Designing a minibinder against the transposase domain protein of Lactobacillus helveticus

Target, the Lactobacillus helveticus transposase domain protein: MDALVQKKKEPTKTEIAQAITELRHELGLAVKKIIEIINTNEDLPHISRSNYYDAYTRDDKDQVNHGDVIARIQEIYDEIKNRYVAPGYRRITHILHREGYQINRKIVNRLMRKMDLYGYVMKRRHP

Starting minibinder: SRRSEREEFREVRREALRLYREAKRRLARGEDVSEPVRRLTRAAKFFLHAMQSKDPDIAREARALARPLIAFLLMIKARERRQ

A model of the two together, with the target as the first chain:
């Protein structure tokens, strides 16, 4: 009885990891920073970076790390593209940096491939 | 200015303490905490920024407030995910 009651009252490591992801995106914190805050607080269970990431599948880890950027990439792509041109990862990375995102160009490229977003310039024949 | 920064910091601190007490009351009664949590999240962002203040008293106090506030918000979000 006591063990079952305690388990219902306390969040699991998975629930904590999911809450960390949501909160750190809202606060603009890196994973390392919010975990540091958690581990200096006596009222919270200790969590390692590996424990945090183990709560997620490999496919989910990009959403965990870059969910806010993923949403912004899609918006930028849709705002710029037309039937003749779409922005590639280099241009989208430049725009993201100007908007204050700190993300590596190689990561933007990987995310865009996963999102099936590619840059193009279609040749036009002048009638 | 330092005086304007101190006044703003004190106002945010006072409001955060009020919201914290309100959120705890609602939790004890099983009431919805969405509004105070939303406002406390904004206060947490303010304190995280204030940790970088050139005023060492503000930076120290902002750090002292941010850590327990973030822990509180985390526990609320974690418990919401149980369902």
């Amino acid at each position: 009885m006591d063990a079952l009651v305690q388990k219902k009252k306390e969040p699991t490591k998975t629930e904590i990891a999911q809450a960390i992801t949501e909160l750190r995106h809202e606060l603009g914190l890196a994973v390392k920073k919010i975990i540091e805050i958690i581990n200096t607080n006596e009222d919270l269970p200790h969590i390692s970076r590996s424990n945090y990431y183990d709560a997620y599948t490999r496919d989910d880890k990009d959403q965990v790390n870059h969910g806010d950027v993923i949403a912004r990439i899609q918006e930028i792509y849709d705002e710029i593209k037309n039937r003749y041109v779409a922005p590639g990862y280099r241009r989208i990375t430049h725009i993201l940096h100007r908007e204050g995102y700190q993300i590596n160009r190689k990561i933007v490229n990987r995310l865009m491939r996963k999102m099936d977003l590619y840059g193009y310039v279609m040749k036009r024949r002048h009638p | 200015s330092r005086r304007s920064e101190r006044e703003e910091f004190r106002e945010v601190r006072r409001e955060a303490l009020r919201l914290y007490r309100e959120a705890k009351r609602r939790l004890a009664r099983g009431e919805d905490v969405s509004e105070p949590v939303r406002r406390l999240t904004r206060a947490a962002k303010f304190f995280l920024h204030a940790m970088q203040s050139k005023d060492p008293d503000i930076a120290r106090e902002a750090r002292a407030l941010a850590r327990p506030l973030i822990a509180f918000l985390l526990m609320i979000k974690a418990r919401e995910r149980r369902q």

All structures and binding effects described here were inferred by computation, and none was measured.

1. R81K left predicted affinity essentially unchanged, so the starting design remained the baseline. On the binder's third helix, Arg81 had rested against the target's Gln18 and formed a salt bridge with its Glu22. Lysine kept both interactions and also touched Glu15. Either long, positively charged side chain seemed to suit this acidic patch.

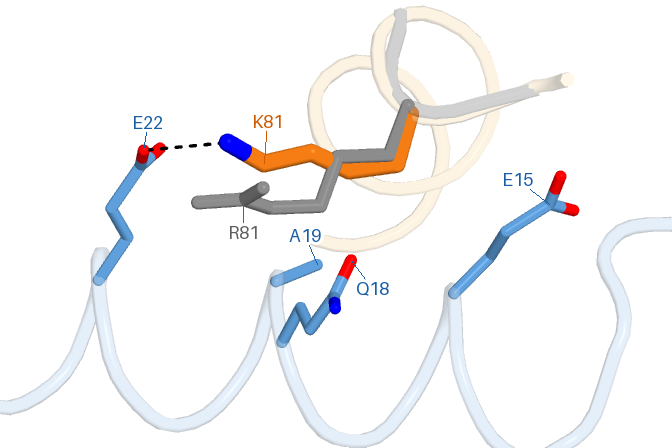
R81K near the target's Glu15, Gln18 and Glu22, with the old side chain in gray, the new one in orange and target residues in blue. Here and below, any dashes link polar atoms that lie close in one sampled model; the text counts only contacts that most of the models share.

2. R82D was predicted to diminish binding and was not kept. Arg82, near the end of the same helix, had packed against the target's Lys8 and Glu15. The shorter aspartate lost that packing and put a negative charge close to Glu15, so repulsion probably added to the cost of the lost contacts.

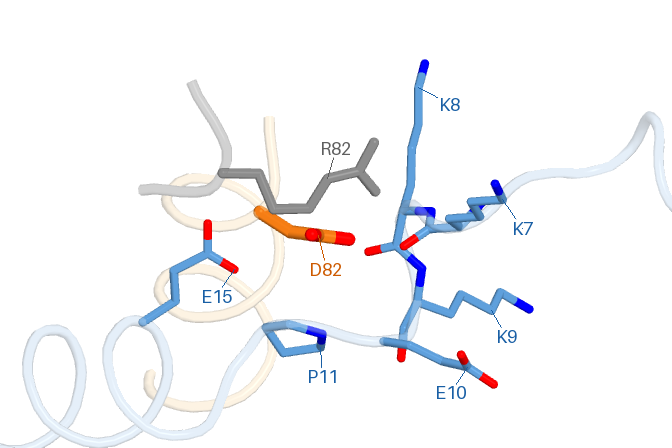
R82D beside the target's Lys7 to Pro11 stretch and Glu15.

3. L74K ranked far worse than the baseline. Leu74, on the third helix, had nestled among the target's Ala19, Ile20 and Ile38. With lysine there, the complex could not be modelled reliably, leaving no new contacts to interpret. The likely problem was burying a charge among nonpolar side chains that offered it no partner. Leucine stayed.

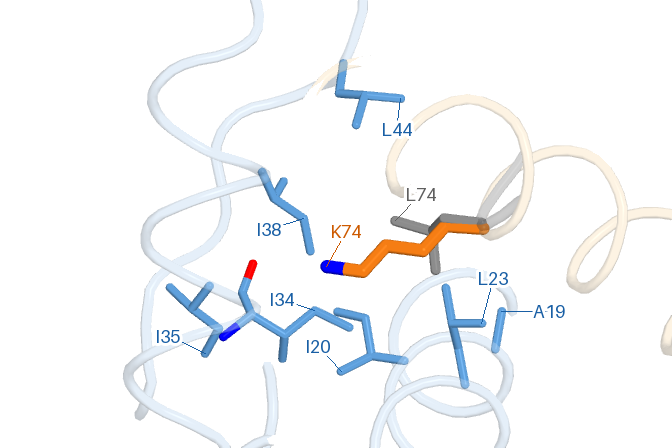
L74K overlaid on the earlier design's pose, among the target's Ala19, Ile20, Leu23 and Ile38.

4. With T41V/R82Q, predicted affinity rose sharply, and this design became the baseline. On the binder's second helix, Thr41 had only grazed the target's Glu26 and Leu27, whereas valine packed against Glu26. Gln82 gave up arginine's contact with the target's Lys8, but hydrogen-bonded to the backbone of Lys9 and Glu10 and lay against Pro11 and Glu15. A neutral amide is a good partner for exposed loop backbone, especially amid mixed charges. The binder's Arg67 meanwhile lost contact with the target's Ile37. Since the mutations arrived together, the gain could not be assigned to either.

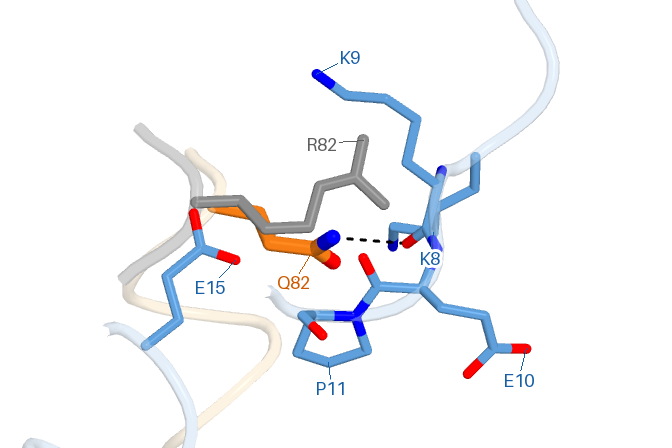
R82Q with the target's Lys8, Lys9, Glu10, Pro11 and Glu15.

5. M75K was predicted to be tolerated, with no gain to justify keeping it. The binder's Met75 had touched the target's Pro11 and Leu44, and lysine retained only Leu44. Although adjacent to Leu74, this position probably lay nearer the rim, where lysine's carbon chain could pack while its charge stayed in water.

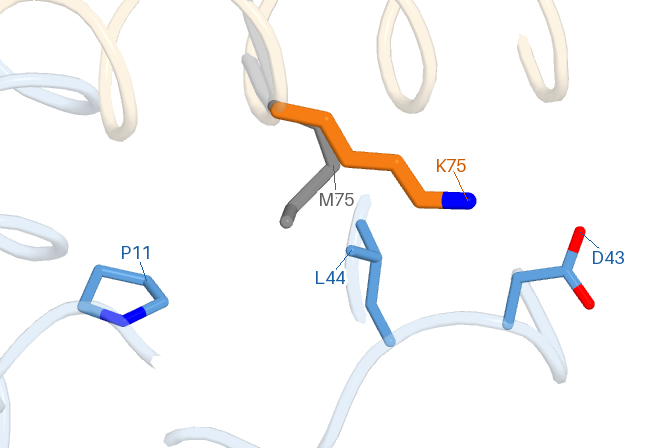
M75K near the target's Pro11, Asp43 and Leu44.

6. I70R was predicted to be severely damaging, and the baseline stood. Ile70 sat one helical turn before Leu74 and packed against the target's Leu27 and Ile37. The arginine design yielded no trustworthy binding arrangement. As at position 74, a long, charged side chain was presumably a poor match for a hydrophobic surface.

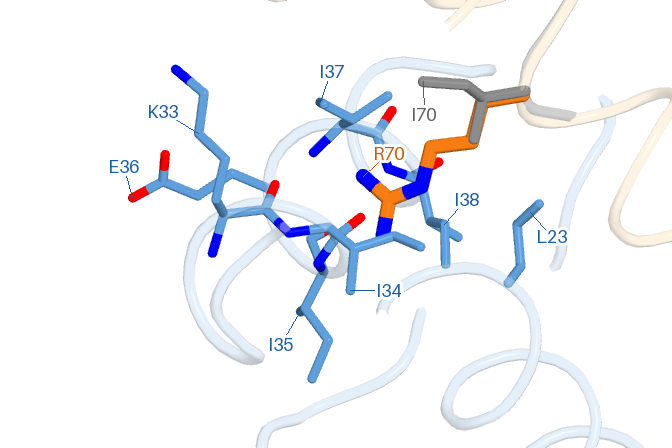
I70R superimposed on the earlier design's pose, near the target's Leu23, Ile34, Ile37 and Ile38.

7. V41D/R79I also ranked far worse and was discarded. The binder's Val41 had packed on the target's Glu26, while Arg79, on the third helix, had merely brushed the loop from Lys8 to Glu10. The new design's placement was too uncertain to read contacts from. Aspartate beside Glu26 could have been repelled, but the loss of Arg79 might have contributed as well.

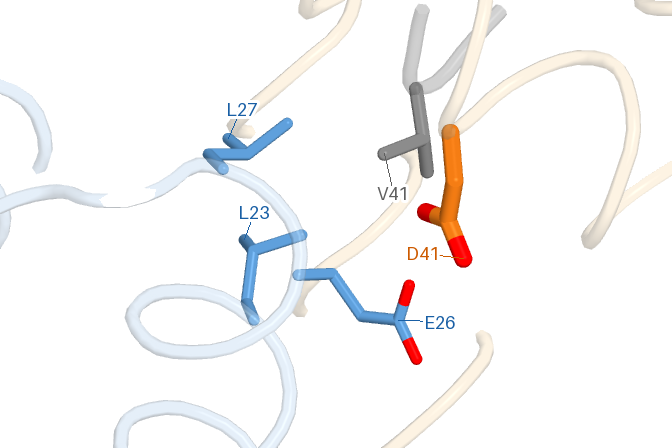
V41D with the target's Leu23, Glu26 and Leu27.

8. Predicted affinity fell with A78Q, so alanine was retained. The binder's small Ala78 had fitted against the target's Pro11, while glutamine made only glancing contact with Pro11, Ile16 and Ala19. Nearby, the binder's Met75 came away from the target's Leu44, Gln82 lost its hydrogen bond to the Glu10 backbone, and the binder's Glu80 approached the like-charged Glu22. A longer, polar side chain apparently sat poorly in this nonpolar spot and unsettled its neighbors.

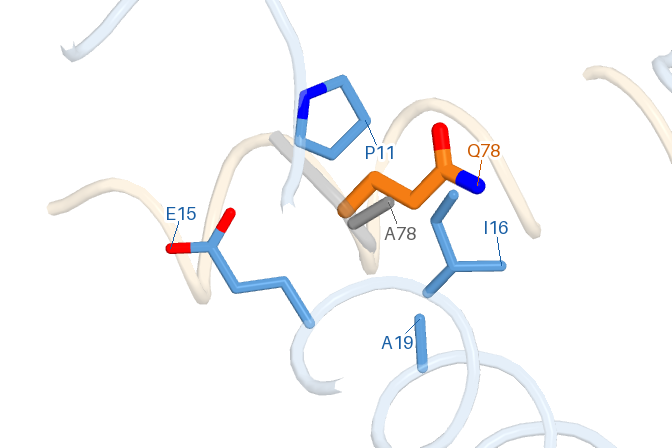
A78Q facing the target's Pro11, Glu15, Ile16 and Ala19.

9. M51W/K77H ranked about level with the baseline and was not adopted. On the third helix, Lys77 had lain across the target's Ala19, Glu22 and Leu23, forming salt bridges with Glu22 and Glu26. Histidine lost the salt bridges and the Leu23 contact, but kept the other packing and hydrogen-bonded to Glu26. On the second helix, Met51 had hardly reached the target's Lys33, whereas tryptophan packed on Ile37. The binder's Arg67 also gained a backbone hydrogen bond with the target's Asn41. Gains may have offset losses, so histidine could not be judged harmless by itself.

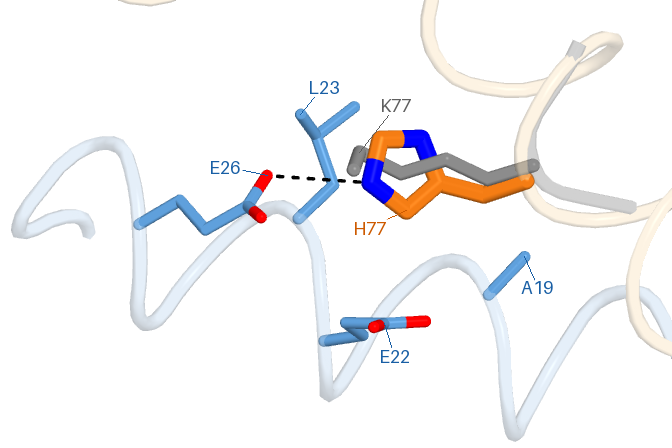
K77H with the target's Ala19, Glu22, Leu23 and Glu26.

10. Q82K was predicted to weaken binding, and glutamine stayed. Lysine preserved the hydrogen bond to the target's Glu10 backbone and even formed a salt bridge with Glu15. However, it lost glutamine's bond to the Lys9 backbone and its packing on Pro11, and it brought a positive charge up against the target's Lys8. The new salt bridge apparently did not make up for the repulsion and the poorer fit to the loop.

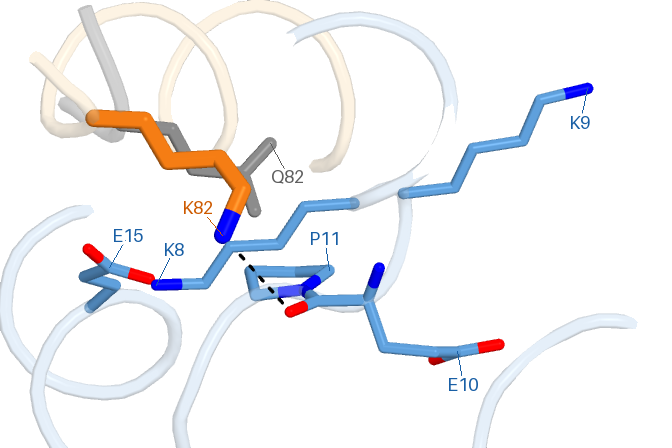
Q82K alongside the target's Lys8 to Pro11 loop and Glu15.

11. R81E ranked worse and was dropped. Glutamate still packed against the target's Glu15 and Gln18, as arginine had, but the salt bridge to Glu22 became a close approach of like charges. The binder's Glu80 also ended up near Glu22, and Lys77 lost contact with the target's Leu23, although Arg67 gained a backbone hydrogen bond with Asn41. Given that lysine had been tolerated at 81, the sign of the charge seemed to matter more than the exact shape.

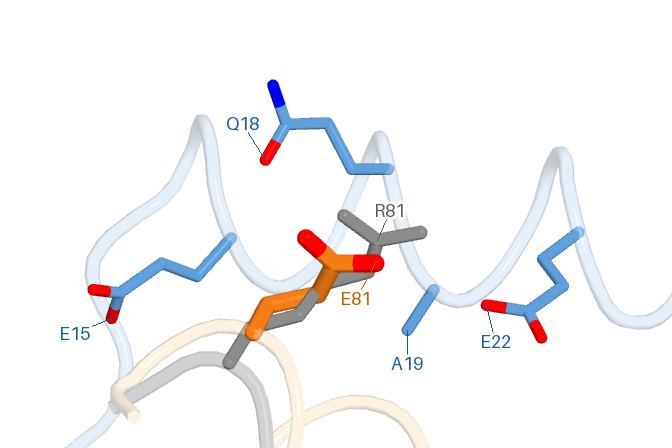
R81E near the target's Glu15, Gln18, Ala19 and Glu22.

12. L73S/K77M caused a steep fall in predicted affinity, so neither mutation was carried forward. The binder's Leu73 had packed on the target's Leu23, and the small, polar serine made no lasting contact. Met77 still touched Glu22 and Leu23, but lost Ala19 and could not form lysine's salt bridges. The binder's Lys45 also left the target's Leu27. New packing by Val41 on Leu23 and Leu27, and by Arg67 on Ile37, did not rescue the design. This pair alone could not show which mutation cost more.

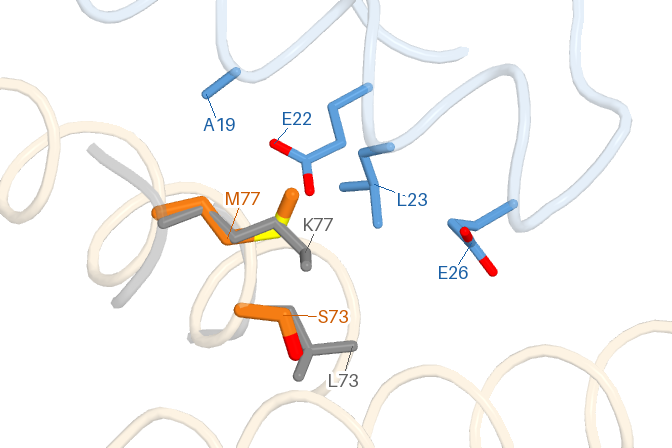
L73S/K77M with the target's Ala19, Glu22, Leu23 and Glu26.

13. M75F/R81N was predicted to diminish binding greatly, leaving the baseline in place. Phe75 had no stable contact with the target, where methionine had reached Pro11 and Leu44. Asn81 packed on the target's Glu15 and hydrogen-bonded to its backbone, but lost Gln18 and the Glu22 salt bridge. The binder's Lys77 also disengaged from Glu22, and Gln82 lost its bond to the Glu10 backbone. Leaving Glu22 without its positive partners was a plausible cause, though the share due to phenylalanine remained unknown.

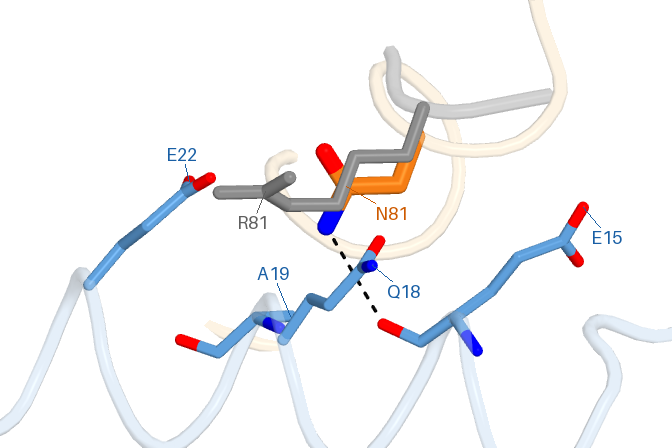
R81N with the target's Glu15, Gln18, Ala19 and Glu22.

14. V41L/A44L, both on the binder's second helix, ranked worse and was set aside. The new leucine at 44 packed on the target's Leu27, which alanine had scarcely reached. Leucine at 41, however, only skimmed Leu23, Glu26 and Leu27, losing valine's firmer contact with Glu26. The binder's Ile70 lost its packing on Leu27, while Lys45 and Arg67 gained backbone hydrogen bonds with the target's Glu26 and Asn41, respectively. The added bulk may have displaced useful packing more than it added to it.

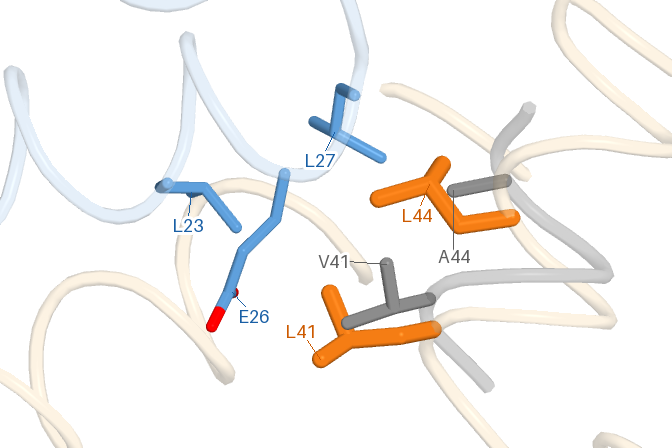
V41L/A44L facing the target's Leu23, Glu26 and Leu27.

15. K77M on its own was predicted to be highly damaging, and lysine was retained. Methionine again packed on the target's Glu22 and Leu23, without the Ala19 contact or the salt bridges to Glu22 and Glu26. The binder's Leu73, Arg81 and Gln82 lost packing on Leu23, Glu15 and Pro11, respectively, though Gln82 gained a hydrogen bond to Glu15. Methionine resembles lysine in reach but lacks its charged tip, which suggested that polar pairing with the glutamates was important. This mutation could have accounted for much of the loss in design 12.

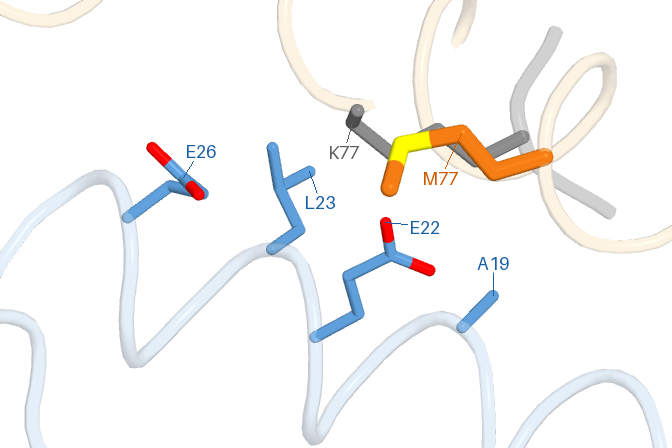
K77M against the target's Ala19, Glu22, Leu23 and Glu26.

16. Predicted affinity dropped heavily with L74I/K77E, and the baseline was unchanged. Ile74 kept leucine's contacts with the target's Ala19, Ile20 and Ile38 and added Leu23 and Ile34. Glu77 packed on Ala19 and Glu22, but replaced lysine's salt bridges with a like charge next to Glu22. Smaller shifts went both ways, including the binder's Leu73 leaving Leu23 and Arg67 regaining Ile37. After the K77M result, the charge reversal was the likelier culprit, but isoleucine was never tested separately.

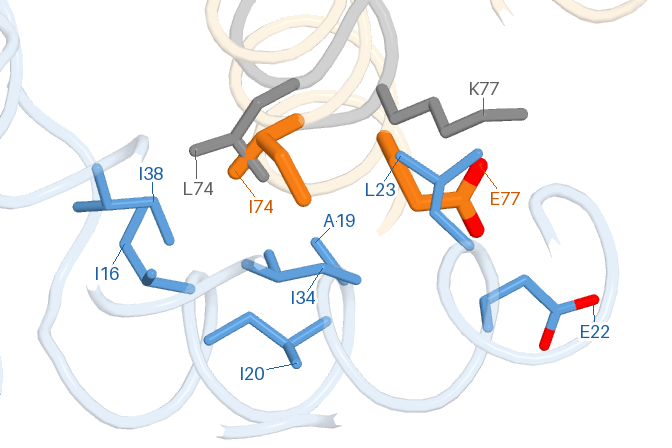
L74I/K77E among the target's Ala19, Ile20, Glu22, Leu23, Ile34 and Ile38.

17. L74F was predicted to boost binding and became the new baseline. Phenylalanine held on to the target's Ala19, Ile20 and Ile38 and extended to Ile16, Leu44 and Pro45. The aromatic ring appeared to fill a hydrophobic pocket that leucine had only partly occupied. The binder's Arg67 also gained a salt bridge with the target's Glu36 and packing on Ile37. These gains seemingly outweighed the binder's Leu48 leaving Leu27, Ala78 leaving Pro11, and Glu80 drawing close to Glu22.

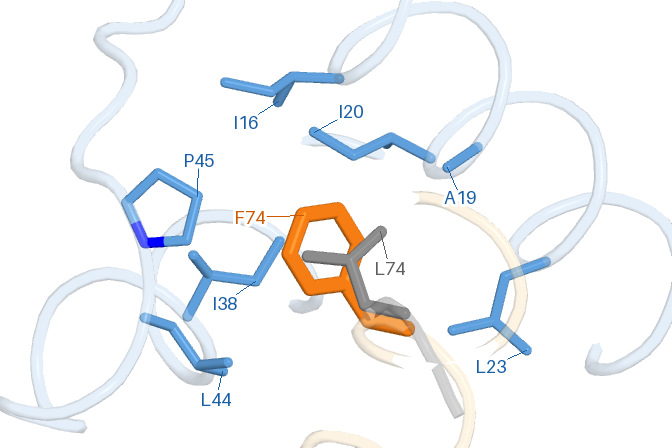
L74F surrounded by the target's Ile16, Ala19, Ile20, Ile38, Leu44 and Pro45.

18. E61G/A78I made little difference to predicted affinity and was not kept. Position 61, on the binder's third helix, had no consistent target contact as either glutamate or glycine. Ala78 had only a faint contact with the target's Ala19 in this baseline, while isoleucine packed on Pro11, Ile16 and Ala19. That gain may have been cancelled by the binder's Met75 losing Leu44, or by glycine's tendency to destabilize helices. The contacts did not settle the question.

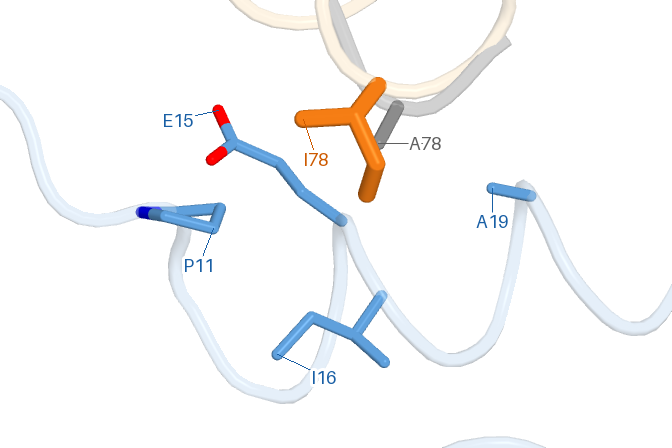
A78I next to the target's Pro11, Glu15, Ile16 and Ala19.

The best design overall was design 17, carrying T41V/L74F/R82Q. It ranked far better than the start, and its interface was predicted with confidence.

Final sequence: SRRSEREEFREVRREALRLYREAKRRLARGEDVSEPVRRLVRAAKFFLHAMQSKDPDIAREARALARPLIAFLFMIKARERQQ

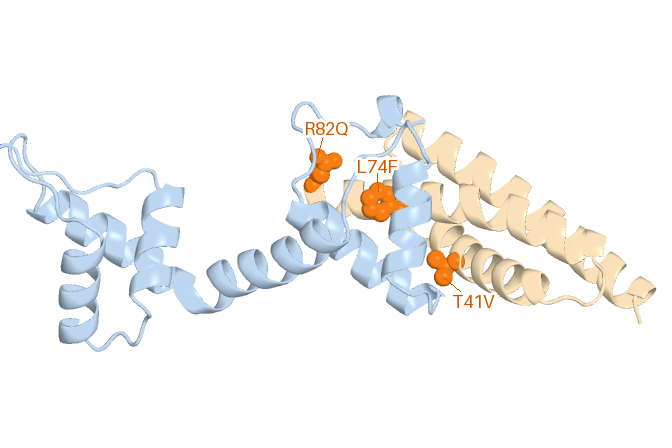
The whole final complex, with the target in pale blue, the binder in pale orange and the side chains that differ from the start as orange spheres.

For this target, the predictions favored a binder whose third helix carried a hydrophobic core. Phenylalanine was the best residue tried at 74, in the pocket around the target's Ile16, Ala19, Ile20, Ile38, Leu44 and Pro45. Beside it, the binder's Ile70 covered Leu27 and Ile37, and Leu73 covered Leu23. The second helix added packing through Val41, Lys45 and Leu48, against the target's Glu26, Leu27 and Leu29, respectively.

Along the acidic edge, the predictions favored lysine at binder position 77, pairing with the target's Glu22 and Glu26, and arginine or lysine at 81, pairing with Glu22. At 82 they preferred neutral glutamine, hydrogen-bonded to the target's loop backbone. Position 75 accepted methionine or lysine, and 78 suited alanine or possibly isoleucine.

The changes predicted to be worth avoiding were positive charges in the core at 70 or 74, methionine at 77, glutamine at 78, acids at 81 or 82, and lysine in place of Gln82. Acids at 41 and 77, and extra bulk at 41 and 44, also looked unfavorable, though each was seen only in a double mutant.